The target is an HPt domain-containing protein from Burkholderiales.

Target sequence: MHYDPREALERIDNDTDLLAMLIKVFIKECPNYIGKLQTACDRQDLSALGDAAHNVKGASAAIGFEDCRSLAEELEVTCRQSGVKSISHFENSTARLIEILNTCETPLNDWAKKNRA

Starting nanobody, numbered sequentially along the chain: QVQLVESGGGLVQAGGSLRLSCAASGASGSLSVMTWFRQAPGKEREFVAAVIFRFDLTTYLPSVKGRFTISRDNAKNTVYLQMSSLKPEDTAVYYCGGDENYFSIIYKNPAYWGQGTQVTVSS

Here is the predicted structure of the unmutated complex.
Amino acid sequence: MHYDPREALERIDNDTDLLAMLIKVFIKECPNYIGKLQTACDRQDLSALGDAAHNVKGASAAIGFEDCRSLAEELEVTCRQSGVKSISHFENSTARLIEILNTCETPLNDWAKKNRA
Amino acid sequence: QVQLVESGGGLVQAGGSLRLSCAASGASGSLSVMTWFRQAPGKEREFVAAVIFRFDLTTYLPSVKGRFTISRDNAKNTVYLQMSSLKPEDTAVYYCGGDENYFSIIYKNPAYWGQGTQVTVSS
Repeated sequence: MHYDPREALERIDNDTDLLAMLIKVFIKECPNYIGKLQTACDRQDLSALGDAAHNVKGASAAIGFEDCRSLAEELEVTCRQSGVKSISHFENSTARLIEILNTCETPLNDWAKKNRA
Repeated sequence: QVQLVESGGGLVQAGGSLRLSCAASGASGSLSVMTWFRQAPGKEREFVAAVIFRFDLTTYLPSVKGRFTISRDNAKNTVYLQMSSLKPEDTAVYYCGGDENYFSIIYKNPAYWGQGTQVTVSS
């Protein structure tokens, strides 16, 4: 996994301490994001699943975590579309997003450590 | 609705101290983050300090780190900015912001704003 938050840094005048704090907040929220995604998926509640994905998309965008943002967007869009979708498609998409959330701590923290002032 | 009211601004000599307060009222229990911003004449609004309530995390603009301290009195629904070793460059209108969304500080656009309080540091 590669993390390059250049654009997010530009929005905050290259304040690397602020971005590092937001990364820490994101990591601490990951269990909550995962819990909501898993619960919505288990209940086959596509409205709740889409809302949970939307929240992860916004948080990921704010810190420039593009790999996570794009997976969350894909899931959100799928949940909002009408039409026939297999439950295994939503389960696979949700599992992919949960996996990145479960494994993001080390690469995100590595960036934060390298770029502290 | 949440209302934020700043106080504690004023005129101070360089090297001096001030404590700003931001009192939150209304539905303030929904807030997750409170932030101080400042804006000097002719300059863009600048992030100064934030506190994330759930994790008790704080962060500061690099130029104020070590001189300013943000703190929270949960019993009074109030956040403080203790400013020490003030410099003429710290002169600005200081604004308190609040939001339910932790990430609002990266966009400098919290859902709730106070009216601002003037801090003037003379040399």

All structures and binding effects here are computed, and would need confirming by experiment.

The first variant carries I52Y in the binder's CDR2, where isoleucine rests against target M21 and V25. Predicted binding is diminished by it. The tyrosine only grazes target M21 and L22, and binder Y102 loses its hydrogen bond to target E29. A large ring with a polar tip probably fits this nonpolar patch poorly, and I52 stays.

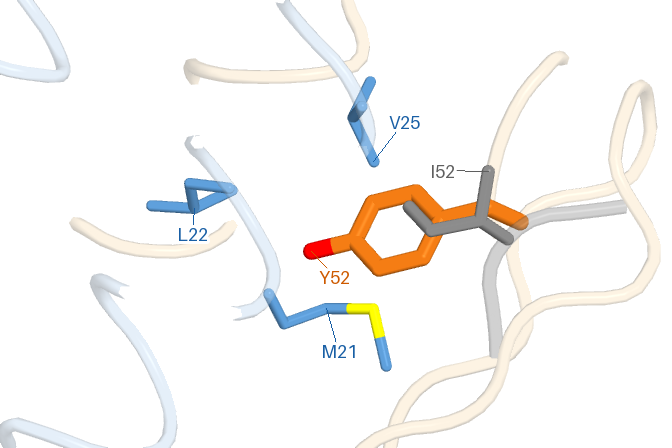
I52Y beside target M21, L22 and V25, with the old side chain in gray, the new one in orange and target residues in blue. In every panel, a dashed line is a polar contact in that particular model; a bond that most other predictions lack is treated as absent in the text.

T58L replaces a CDR2 threonine that just brushes target M21. It appears to have no real effect on predicted binding. The leucine makes no lasting contact with the target, so its extra hydrophobic surface likely goes unused. T58 is retained.

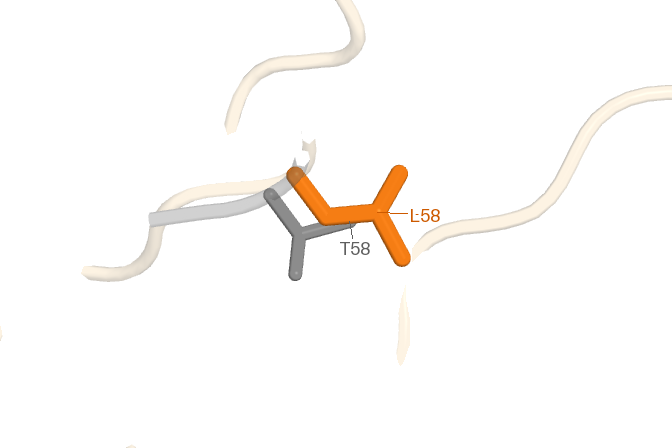
T58L, with no target residue near enough to draw.

T59M lengthens the neighboring CDR2 residue, which lies against target M21. The model has this variant binding the target worse. Methionine reaches both M21 and L22, but binder I52 loses target M21, binder L57 loses target K24, and the salt bridge from framework K65 to target D17 breaks. The longer side chain may gain its reach by displacing its neighbors, and it is dropped.

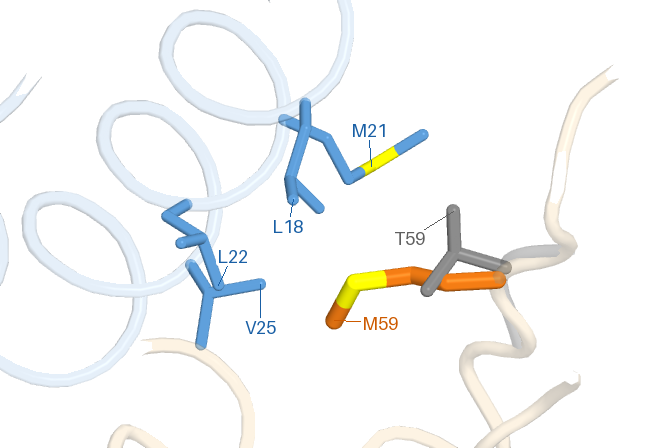
T59M with target L18, M21, L22 and V25, the old binder superimposed on the new pose.

F103V shrinks a CDR3 residue whose ring sits among target L22, F26, A59, A62 and I63. It seems to help predicted binding. Valine keeps only A59 and A62, while binder Y102 moves onto target L22 and gives up its contact and hydrogen bond with target E29. The smaller residue may let Y102 settle into the hydrophobic surface. This variant becomes the best design so far.

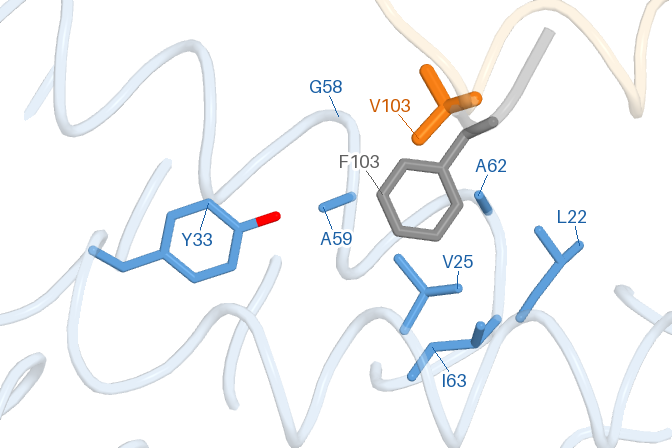
F103V with target L22, V25, Y33, G58, A59, A62 and I63.

Y102A removes the CDR3 ring that now lies on target L22 and V25. Predicted recognition of the target is far poorer. Alanine scarcely reaches V25 and the binder shifts. Binder V103 picks up target V25 and F26, and binder N101 hydrogen-bonds to target N55, but binder R54 and L57 lose their packing with target E29 and K24, respectively. The ring likely anchors the pose, and Y102 stays.

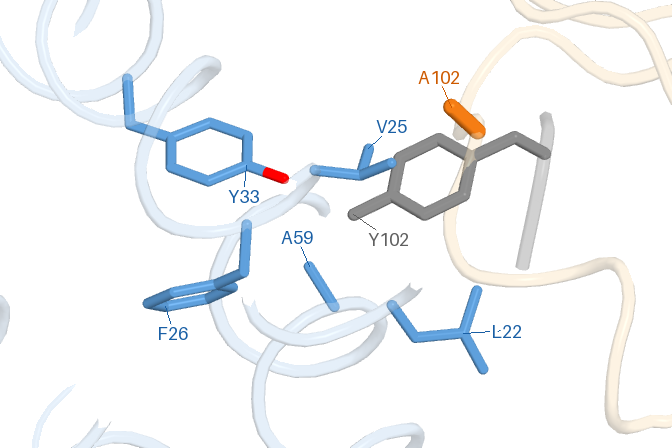
Y102A with target L22, V25, F26, Y33 and A59.

I105L alters a CDR3 residue in light contact with target L18, M21 and L22. Its computed effect on binding is neutral. Leucine sits more firmly on L18, and binder K108 forms a salt bridge with target D15, without a net gain. Either aliphatic shape seems to serve, and I105 is kept.

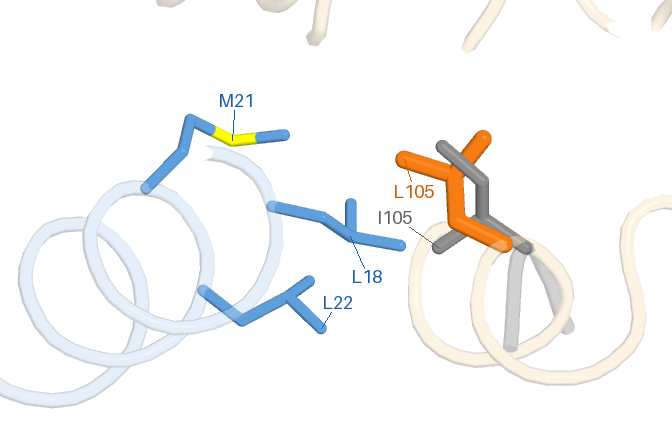
I105L with target L18, M21 and L22.

Next comes Y102F, which takes the hydroxyl off the binder ring covering target L22 and V25. Predicted binding is essentially unaffected. Phenylalanine holds both contacts and adds target F26 and A59. Binder N101 bonds to target N55 and binder Y107 meets target R11, while binder R54 no longer lies against target E29. The ring appears to matter more than the hydroxyl, and tyrosine remains.

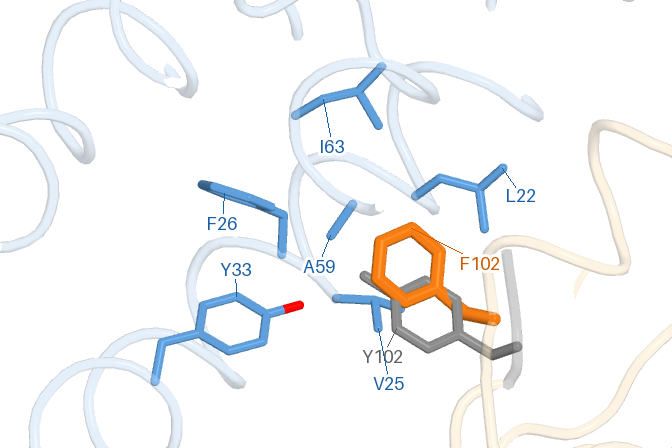
Y102F with target L22, V25, F26, Y33, A59 and I63.

D56G removes a CDR2 side chain that has no persistent contact with the target. It appears to leave modelled binding where it was. Glycine makes no contact either, suggesting that neither the charge nor extra flexibility matters much here. D56 stays.

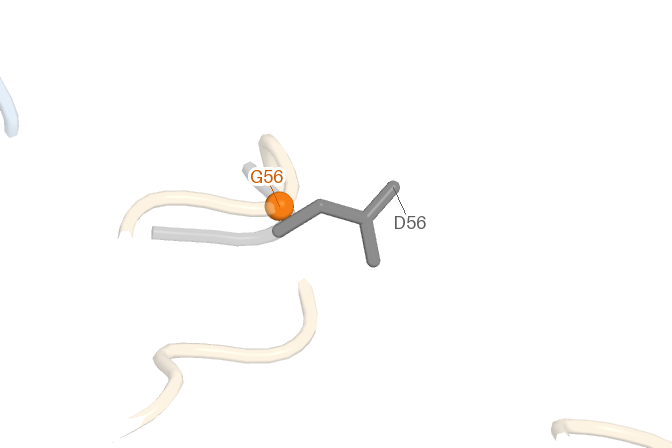
D56G, with no target residue within drawing range.

F55H changes the CDR2 ring that lies across target V25, K28 and E29. The variant is predicted to bind the target no differently. Histidine gives up V25 but keeps K28 and E29, and hydrogen-bonds to the latter. At this charged edge, a polar bond plausibly offsets the lost hydrophobic contact. The substitution is not adopted.

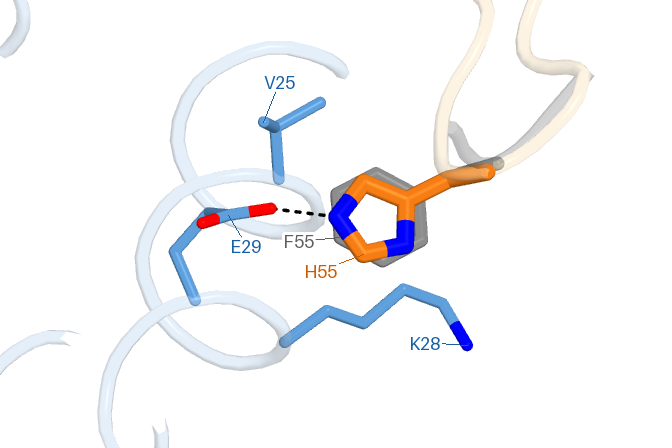
F55H with target V25, K28 and E29.

F55L puts an aliphatic side chain in place of the same binder ring over target V25, K28 and E29. It seems to hurt predicted binding. Leucine touches the same residues, yet binder I52 and L57 both lose target M21, and binder R54 loses its packing with target E29. A flat ring, whether phenylalanine or histidine, may seat CDR2 better, so F55 stays.

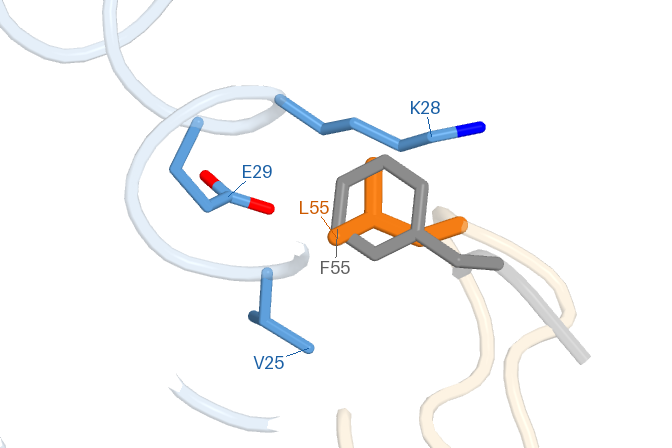
F55L with target V25, K28 and E29.

I52F brings a ring to the CDR2 position that, in the best design so far, contacts target M21. Modelled recognition of the target is about the same. Phenylalanine trades M21 for V25. Binder L57 gains target K28, binder Y102 gains target F26 and binder N101 bonds to target N55, while binder V103 loses target A62. Bulk seems tolerable without tyrosine's hydroxyl, although I52Y was tested before F103V. I52 is retained.

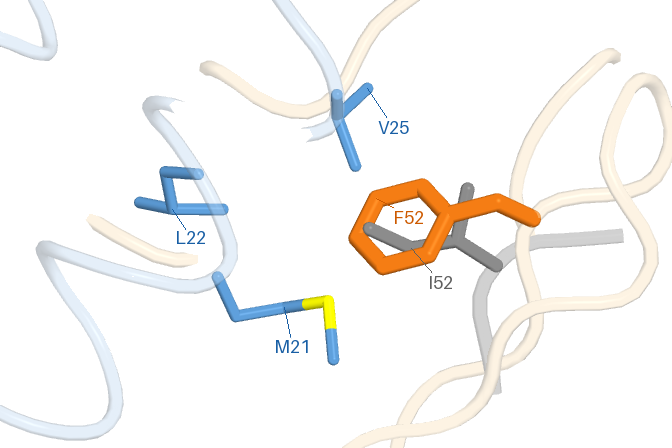
I52F with target M21, L22 and V25.

Y102P swaps the binder's aromatic contact with target L22 and V25 for proline. The predicted effect on binding is strongly detrimental. Proline touches target V25 and E29, and the pose moves. Binder N101 forms hydrogen bonds with target Y33 and N55, but binder R54, L57 and V103 lose their packing with target E29, K24 and A62, respectively. As with alanine, new polar bonds apparently cannot replace the aromatic ring, and the variant is set aside.

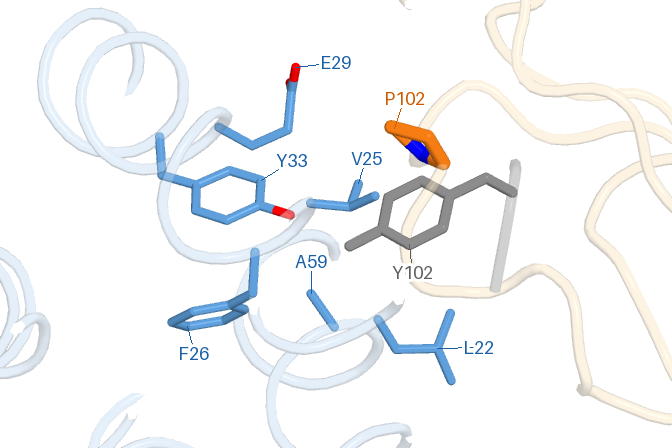
Y102P with target L22, V25, F26, E29, Y33 and A59.

I52V trims one carbon from the CDR2 isoleucine touching target M21. Predicted binding is enhanced by it. Valine contacts both M21 and V25, with no other contact changes. Since phenylalanine brought no gain and tyrosine did worse, a compact nonpolar residue probably fits this spot most easily. The variant, carrying F103V and I52V, is now the best design so far.

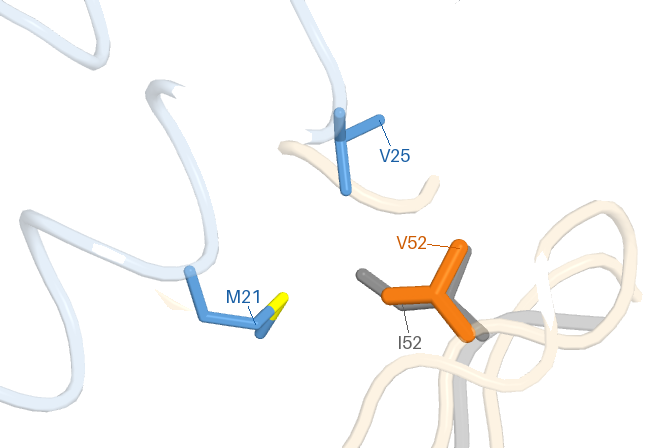
I52V with target M21 and V25.

Y102P is tried in this new background, where the binder's tyrosine lies on target L22 and V25 and hydrogen-bonds to target Y33. It appears to impair predicted binding severely. Proline again sits by target V25 and E29 in a shifted pose. Binder I106 gains target L22, but binder V52 loses target M21 and V25, and binder L57 loses M21 too. CDR2 packing seems to depend on the aromatic anchor in CDR3, and Y102 is kept.

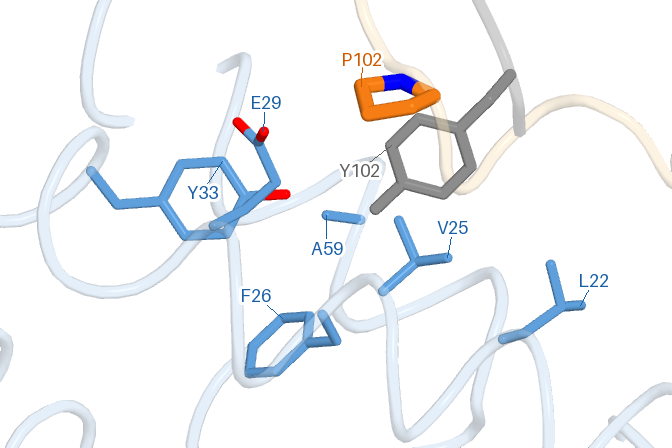
Y102P in the V52 background, with target L22, V25, F26, E29, Y33 and A59.

L57K adds a positive charge to CDR2, where leucine contacts target M21, K24 and V25. The variant is computed to bind the target worse. Lysine keeps M21 and V25 but exchanges K24 for K28. Its charge is likely unwelcome beside these target lysines, so L57 stays.

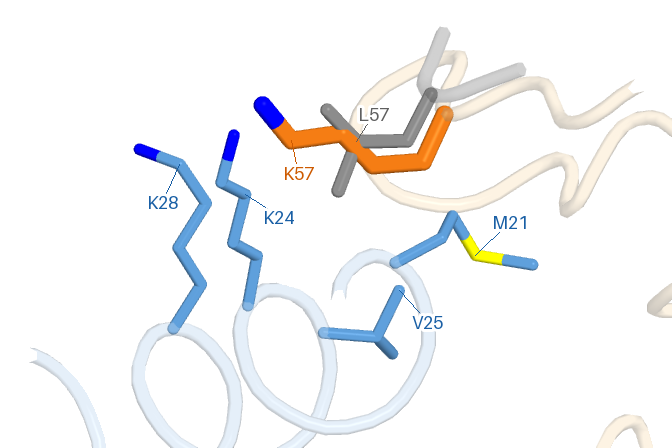
L57K with target M21, K24, V25 and K28.

L57F enlarges the same binder leucine on target M21, K24 and V25. It seems to hurt predicted binding badly. The ring lies on target L18 and M21, leaving K24 and V25. Binder V52 loses target M21 and V25 and binder F55 loses target E29, although binder I106 gains target L22. Together with L57K, this suggests that the site needs both leucine's modest size and its lack of charge. Leucine is retained.

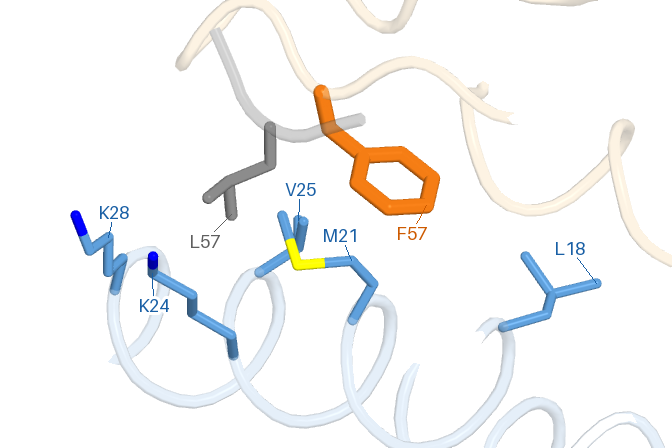
L57F with target L18, M21, K24, V25 and K28.

I106Y enlarges a CDR3 residue that touches target I12 and A62. Predicted recognition of the target is better. Tyrosine keeps both contacts and extends to target A8, R11 and L22, while binder V103 gains target G58 and binder Y107 gains target R11. The ring probably fills space between helices that isoleucine left open. The substitution is carried forward.

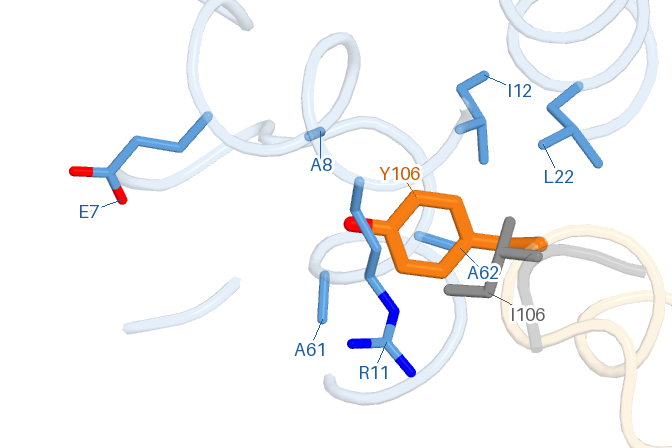
I106Y with target E7, A8, R11, I12, L22, A61 and A62.

The best design overall combines I52V, F103V and I106Y. It is predicted to bind far better than the starting nanobody, and its interface is modelled with confidence.

Final sequence: QVQLVESGGGLVQAGGSLRLSCAASGASGSLSVMTWFRQAPGKEREFVAAVVFRFDLTTYLPSVKGRFTISRDNAKNTVYLQMSSLKPEDTAVYYCGGDENYVSIYYKNPAYWGQGTQVTVSS

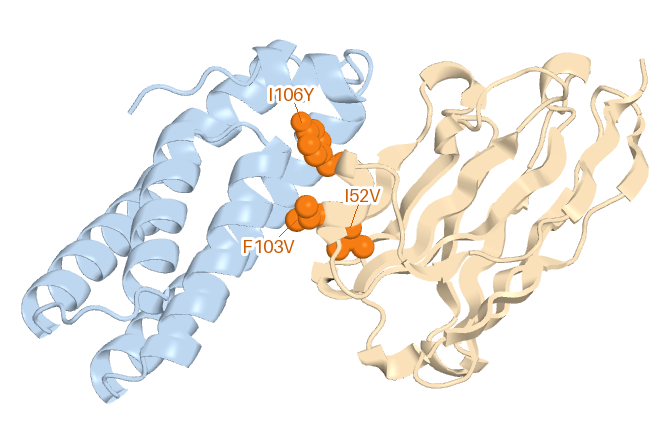
The final complex, with the target in pale blue, the binder in pale orange and the side chains changed from the start as orange spheres.

The predictions favor a binder that covers the target's hydrophobic helical surface around L18, M21, L22, V25, A59 and A62 with side chains sized to each site. In CDR3, that means an aromatic ring at 102 over target L22 and V25, a small valine at 103 against target G58, A59 and A62, and a tyrosine at 106 reaching target A8, R11 and I12. In CDR2, they favor valine at 52, a flat ring at 55, leucine at 57 and a short threonine at 59. Binder R54 and K65 flank this core with salt bridges to target E29 and D17, though neither was varied. Binder positions 56, 58 and 105 tolerate the substitutions tried.

The predictions argue against alanine or proline at binder position 102, tyrosine at 52, leucine at 55, lysine or phenylalanine at 57 and methionine at 59. They also caution against judging a side chain by its own contacts alone, since it can keep or extend them while its neighbors lose theirs.